The starting design was a 76-residue minibinder modelled against an ArsR family transcriptional regulator from Burkholderiales. The structures and binding effects described here, however plausible, were computed rather than measured.

Target sequence: MPLLRVLEVLANAQRLEILRKLKTPGSFPPQDEGDPLVDGVCVSSIQEGQGLAFSTTSKYLADLASVGLVTVKRAGRWSYYRRDERAIAALAKRMAREL

Starting binder sequence: MSERELLFEALVFILNPPPNIDPRFVRRIIRRLRRALRRSRRRARRSGGSSERSRIIIKIMEKLIEILEQILAENS

Folding the sequences together gives this model.
């Protein structure tokens, strides 16, 4: 994935904020099923925490996933998102090398 | 500190903040980003348009400042 594409996805305050808050998954509003620390944070809890429309939240999470910064786990009707810490660490190295 | 290093420092701070956030550190990063942003905007204007790279770099600096200002407000 080109670094410039990753930076373009991150050039959005709400996507940055989602990624920042996912560092502490327990900080999102409670979710009906799944443990945010074990399973990840479901889309509706992220939506509520950000005050965004559901479709906008889903789009932003897909954008972050498209550049490898989050992963999704699907279980029943729920989609759970987690930060990919290896990818975020690798991003830091790429910025030092390529930018 | 280069623009590259400043972007790196700001992004890493936002994504992996320390447990105790020092408002002086955050204010310093914001100040430096604002200066870098002004310089980048001037360069883009002089060139009669901006490249895709320049537009993305300007935009991410704007959004990093926005988030850092929120962090500062939460910790002041």
């Amino acid at each position: 994935m080109p670094l410039l594409r990753v930076l373009e996805v991150l050039a959005n305050a709400q996507r940055l904020e989602i990624l920042r808050k996912l560092k502490t998954p327990g900080s999102f509003p409670p979710q009906d099923e799944g443990d945010p620390l074990v399973d990840g944070v479901c889309v509706s809890s992220i939506q509520e925490g950000q005050g965004l429309a559901f479709s906008t939240t889903s789009k932003y999470l897909a954008d972050l996933a498209s550049v490898g910064l989050v992963t999704v786990k699907r279980a029943g009707r729920w989609s759970y998102y987690r930060r990919d810490e290896r990818a975020i660490a690798a991003l830091a190295k790429r910025m030092a090398r390529e930018l | 500190m280069s623009e590259r290093e400043l972007l790196f420092e700001a992004l890493v701070f936002i994504l992996n903040p320390p447990p105790n956030i020092d408002p002086r550190f955050v204010r310093r990063i914001i100040r430096r980003l604002r200066r870098a942003l002004r310089r980048s905007r001037r360069r883009a204007r002089r060139s009669g348009g901006s490249s895709e790279r320049s537009r993305i770099i300007i935009k991410i600096m704007e959004k990093l400042i926005e988030i850092l200002e929120q962090i500062l407000a939460e910790n002041s």

The binder lay with its first and third helices against a mostly helical, hydrophobic surface. On helix 1, Arg4, Phe8 and Leu11 met the target's C-terminal stretch around Ala92, Met95 and Leu99, while the binder's Leu15 backbone and Asn16 hydrogen-bonded to target Arg83. On helix 3, Ile56, Ile60 and Ile67 covered the target from Leu4 to Leu16. Each step mutated the best design so far, called the baseline, and was judged against it.

In the first step, the L15W and R53F variant showed greatly reduced predicted binding. Binder Leu15 had rested against target Leu19, and binder Arg53, on helix 3, had touched target Leu4 and hydrogen-bonded to the backbone of target Leu99. With both aromatic residues present, the binder could not be placed reliably, and neither mutation could be blamed alone.

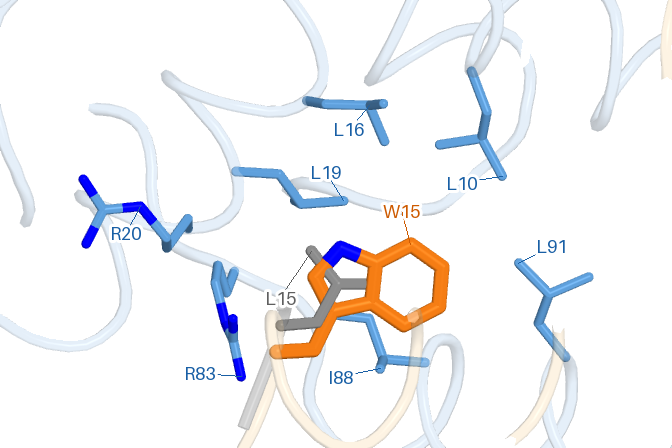
L15W near target Leu19, Arg83 and Ile88, with the old side chain in gray, the new one in orange and target residues in blue. The close-ups each come from a single predicted structure, whose polar contacts are dashed; the text follows the consensus of the predictions, so the two can differ.

Per the model, R53F alone probably lowered affinity sharply. The phenylalanine still reached target Leu4 and Leu99, but its ring could not donate arginine's hydrogen bond, and binder Ile60 lost touch with target Leu7. In this pose, hydrophobic contact seemed a poor substitute for the polar link.

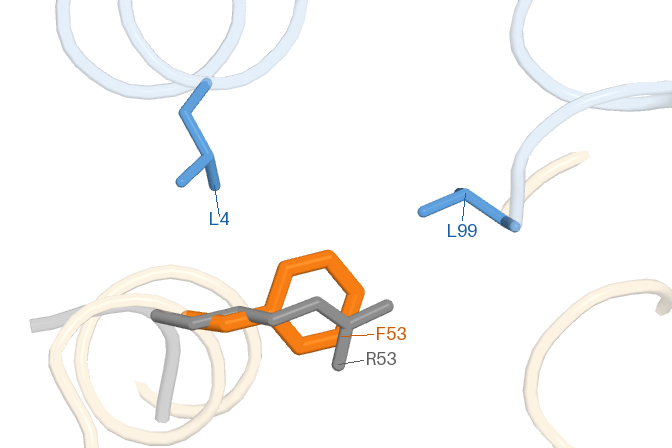
R53F beside target Leu4 and Leu99.

When I60V and K63M were introduced on helix 3, the modelled complex was weaker. The smaller Val60 kept target Leu7 but gave up Leu10 and Ala11, while Met63 retained the lysine's contacts with target Ala11 and Asn12 and added Ala13. Either the lost packing or the lost charge may have mattered.

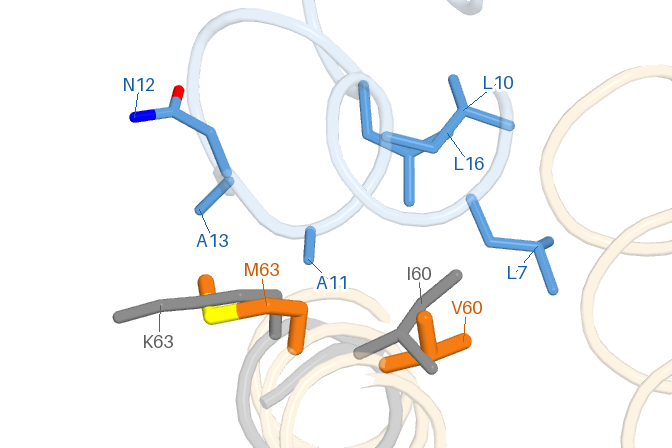
I60V and K63M with target Leu7, Leu10, Ala11, Asn12 and Ala13.

Computed against the baseline, I67R was flat for binding. Binder Ile67 had lain against target Ala13 and Leu16, whereas the arginine formed a salt bridge with target Glu17 and sat close to target Arg20. The attraction may have been offset by like-charge repulsion and lost packing.

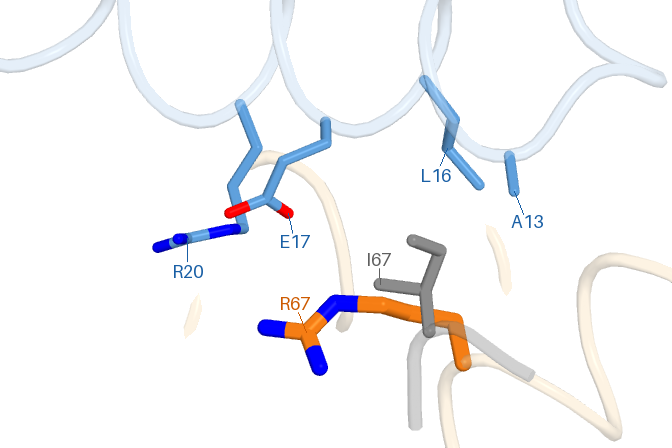
I67R among target Ala13, Leu16, Glu17 and Arg20.

The I60M variant showed essentially unchanged predicted binding. Methionine kept target Leu10 and Ala11 but let go of Leu7, and binder Lys63 picked up target Ala13. A flexible hydrophobic side chain of similar size was apparently an even trade, and the starting design remained the baseline.

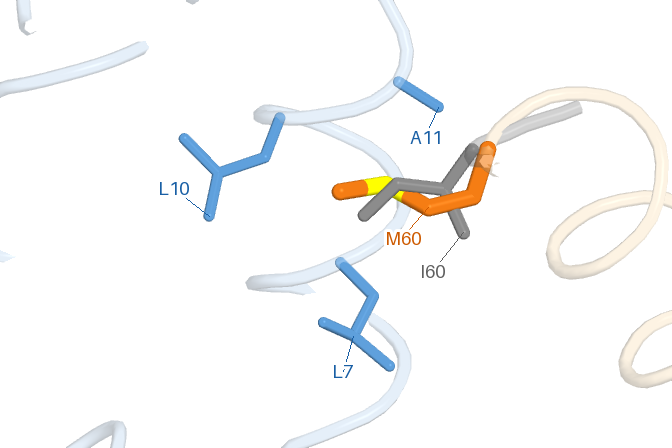
I60M beside target Leu7, Leu10 and Ala11.

According to the model, I56N probably boosted affinity, and it became the new baseline. Binder Ile56 had pressed against target Leu4, Leu7 and Glu8, but the asparagine only grazed Leu4, and the binder shifted. On helix 1, Leu7 gained target Leu99, Leu11 gained target Ala92, and Leu15 moved from target Leu19 to Ile88. On helix 3, Arg53 left target Leu4, and Glu52 drew away from the like charge of target Glu8. Giving up a hydrophobic contact may thus have allowed a better overall fit with less repulsion.

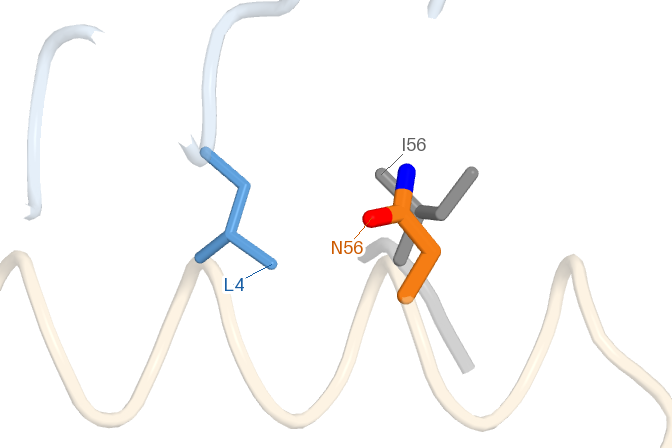
I56N near target Leu4, with the old binder superimposed on the new pose.

With R53F and I67R added to this baseline, the predicted complex was far weaker, and no dependable pose emerged. Binder Arg53 had been only skimming target Glu98 and Leu99, but the shift had seated Ile67 on target Leu7, Leu10 and Ala11. A charge in that nonpolar patch was a plausible cause, although this step did not isolate it.

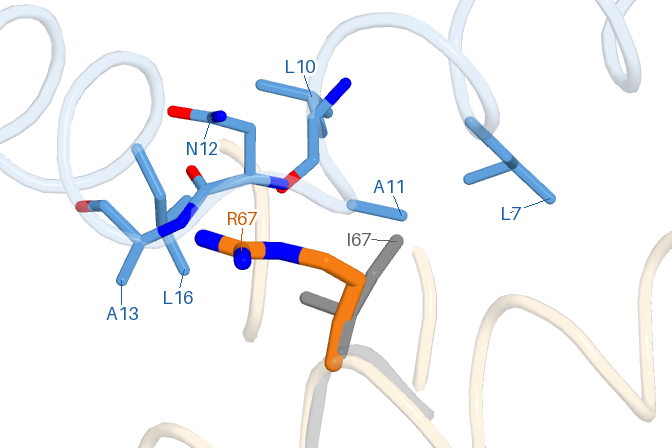
I67R near target Leu7, Leu10 and Ala11, with the variant superimposed on the earlier design's pose.

The computed outcome for I71Q was about level with the baseline. Ile71, on helix 3, had contacted target Leu16, while the glutamine merely brushed target Arg20. New contacts from helix 1, including binder Ile14 against target Leu16, may have made up the difference.

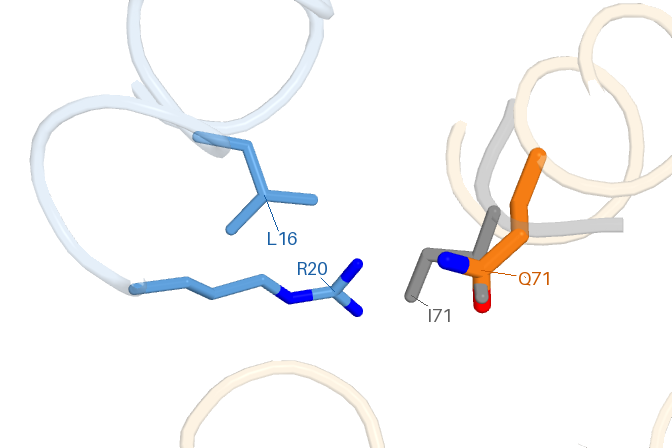
I71Q with target Leu16 and Arg20.

The R4K and P17G variant showed little change in predicted binding. Lys4 leaned on target Leu99 as the arginine had. In the binder's loop, Gly17 lost most of the proline's contact with target Arg20, but the backbones of binder Phe13 and Ile14 gained hydrogen bonds to that arginine, perhaps in compensation.

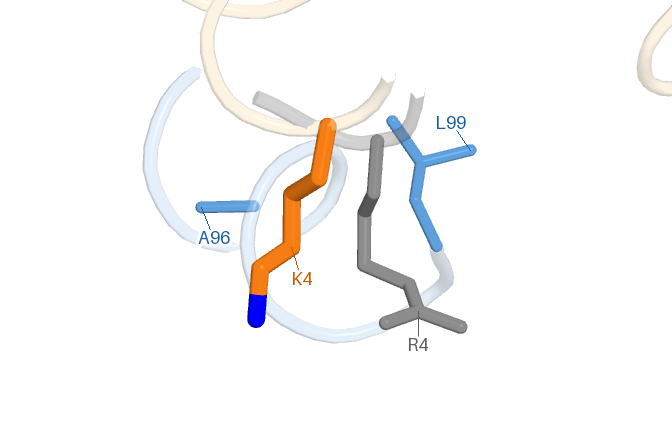
R4K beside target Ala96 and Leu99.

Per the model, P17E with I60V probably lowered affinity. Glu17 stayed against target Arg20 and added a salt bridge to it, and Val60 kept the isoleucine's partners, target Leu3 and Leu7. Binder Leu11 lost target Ala92, but the contacts offered no clear explanation. A new salt bridge was evidently no guarantee of a gain.

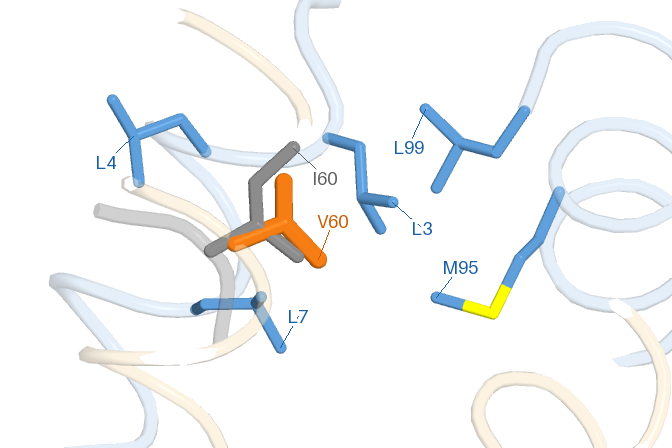
I60V near target Leu3, Leu4 and Leu7.

When F8V and Q70N were introduced, the modelled complex was tighter, and both joined I56N in the baseline. On helix 1, Phe8 had touched target Ala92 and Ala96, whereas the smaller valine settled against Met95 and Ala96. On helix 3, Gln70 had simply rested on target Ala11, whereas the shorter asparagine hydrogen-bonded to that residue's backbone and contacted target Ala13. Compact side chains may suit these alanine-lined surfaces, but the credit could not be divided between the mutations.

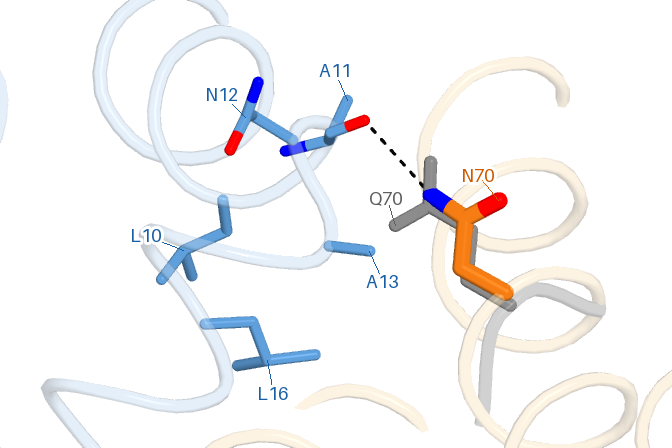
Q70N with target Ala11, Asn12 and Ala13.

Computed against the new baseline, R4K was neutral for binding. Both side chains lay along target Ala96 and Leu99, and the hydrogen bond to the target backbone moved from Leu99 to Ala96. Lysine, also long and positively charged, appeared able to do the same job.

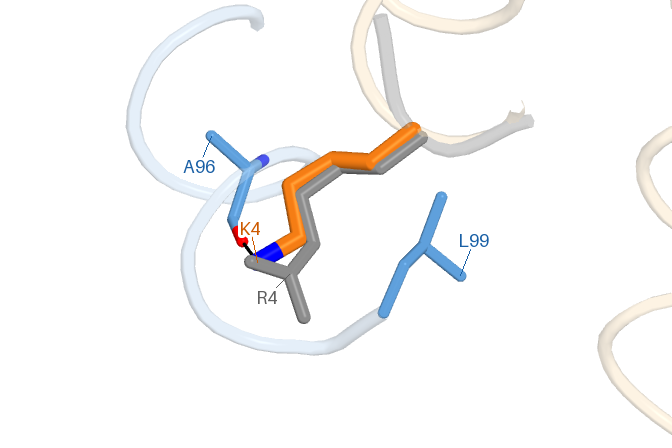
R4K next to target Ala96 and Leu99.

The L15E and I71Y variant showed much poorer predicted binding. Glu15 still touched target Ile88, but the pose shifted, and binder positions 15 and 16 lost their hydrogen bonds to target Arg83. Tyr71 gave up the isoleucine's contact with target Leu16 and scarcely reached Arg20. The disturbance extended to binder Arg4, which lost its hydrogen bond to target Leu99.

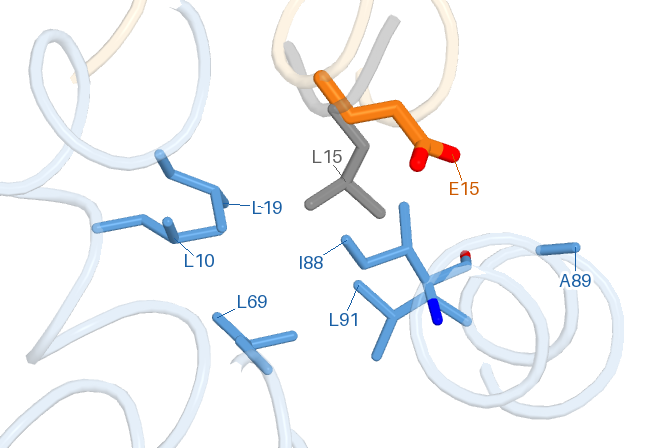
L15E among target Leu10, Leu19, Leu69, Ile88, Ala89 and Leu91.

In the model, L15E alone probably reduced affinity too, though less severely. The backbone hydrogen bond to target Arg83 survived, and the glutamate contacted target Leu91 as well as Ile88. The likely cost was that of drawing a carboxylate out of water into hydrophobic surroundings better suited to leucine.

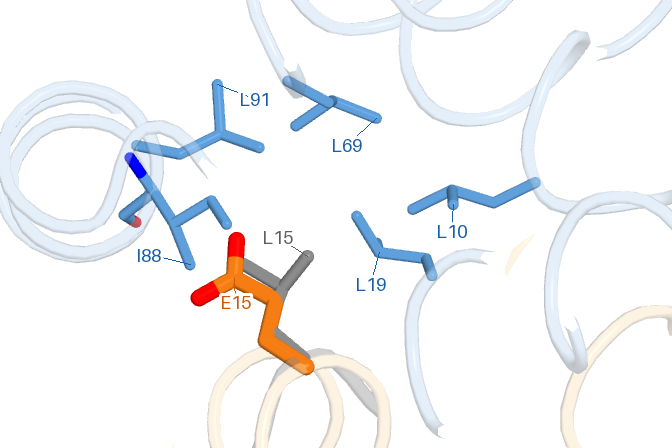
L15E with target Leu10, Leu19, Leu69, Ile88 and Leu91.

With R4K and K59Q in place, the predicted complex was about as tight as before. Lys4 again hydrogen-bonded to the backbone of target Ala96 instead of Leu99. On helix 3, Gln59 lay against target Leu4 just as the lysine had.

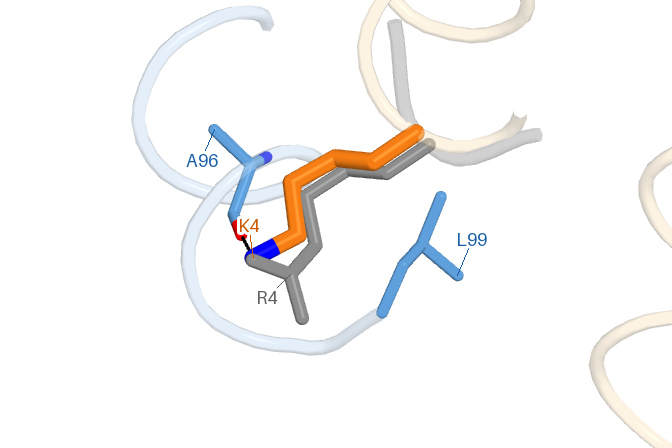
R4K alongside target Ala96 and Leu99.

Compared with the baseline, A10S was computed to be flat for binding. Neither alanine nor serine at this helix 1 position made lasting contact with the target, so the added hydroxyl presumably had nothing there to engage.

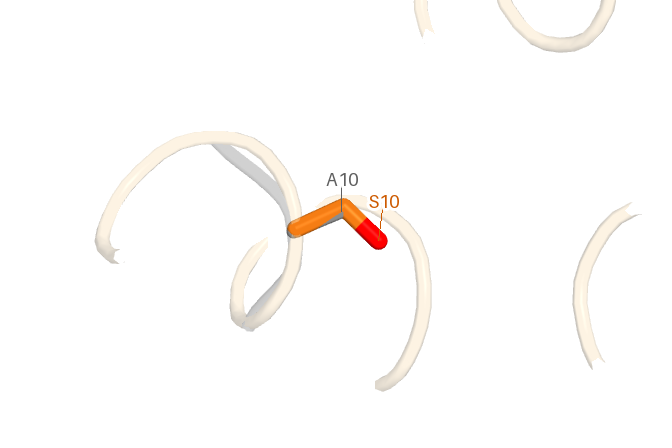
A10S, with no target residue close enough to be drawn.

The R53F and K59Q variant showed about the same predicted binding as the baseline. Gln59 kept target Leu4, and Phe53, like the arginine, hardly touched target Glu98 and Leu99. R53F had been very costly in the starting pose, probably because Arg53 then had a hydrogen bond to lose. A verdict from one pose did not necessarily carry over to another.

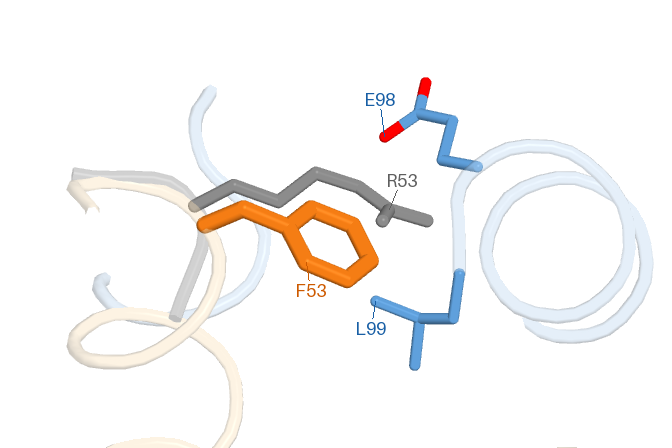
R53F near target Glu98 and Leu99.

Per the model, K59Q by itself probably did not alter affinity. Contact with target Leu4 persisted, suggesting that this position relied on the side chain's carbon atoms more than on its charge.

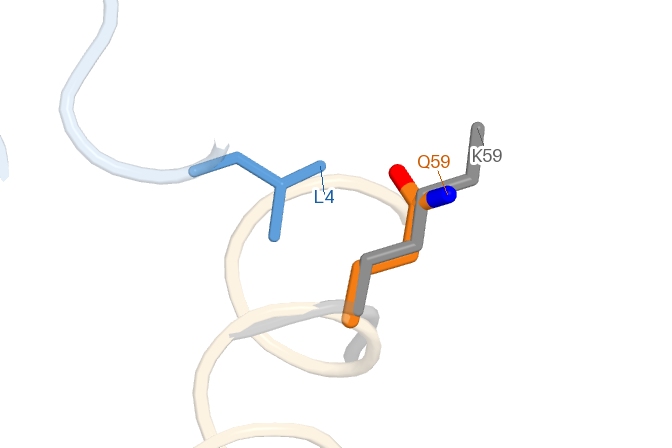
K59Q beside target Leu4.

When R4M was introduced, the modelled complex was far weaker. Binder Arg4 had lain on target Ala96 and Leu99 and hydrogen-bonded to the latter's backbone, but the methionine sat on target Leu3 and Leu7 in a shifted pose. Binder Leu7 lost target Leu99, and binder Leu11 lost target Leu91. Since lysine had been tolerated, a positively charged hydrogen-bond donor here probably helped keep helix 1 in register.

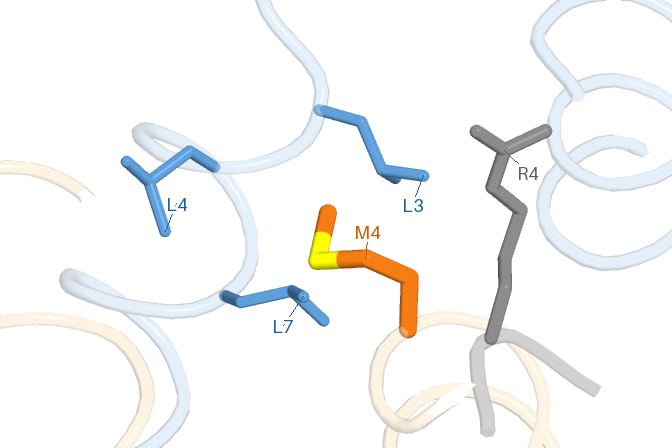
R4M near target Leu3, Leu4 and Leu7, with the old binder superimposed on the new pose.

The best design overall carried F8V, I56N and Q70N. It was predicted to bind far better than the starting design, with a confidently modelled interface.

Final binder sequence: MSERELLVEALVFILNPPPNIDPRFVRRIIRRLRRALRRSRRRARRSGGSSERSRNIIKIMEKLIEILENILAENS

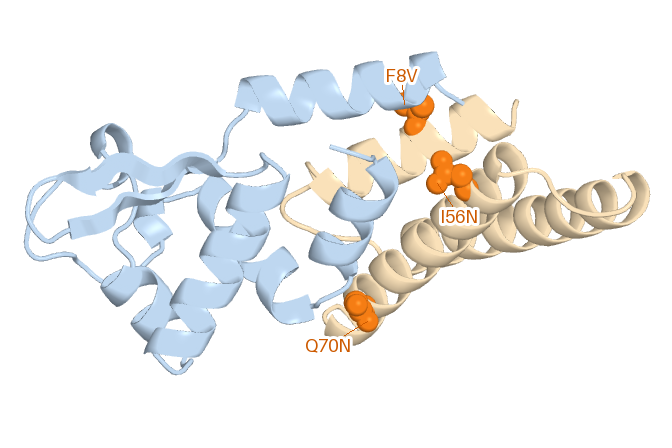
The whole final complex, with the target in pale blue, the binder in pale orange and the side chains that differ from the start as orange spheres.

For this target, the predictions favored two hydrophobic helical faces with hydrogen bonds at their edges. On binder helix 1, Leu7, Val8, Leu11 and Leu15 covered the target's nonpolar stretch from Ile88 to Leu99. On helix 3, Ile60, Leu64 and Ile67 gathered around target Leu7. The favored polar links were arginine or lysine at binder position 4 reaching the target's C-terminal backbone, the Leu15 backbone and Asn16 engaging target Arg83, and Asn70, which arrived together with Val8, bonding to the backbone of target Ala11. Asparagine was preferred over isoleucine at binder position 56, despite making little contact.

In the shifted pose, the predictions left room for serine at binder position 10, phenylalanine at 53 and glutamine at 59 or 71. They argued against removing the charged donor at position 4 or placing an acid at 15. Less certainly, because these came only in pairs, they also disfavored valine at 60, tyrosine at 71 and, once that position faced the nonpolar patch, arginine at 67.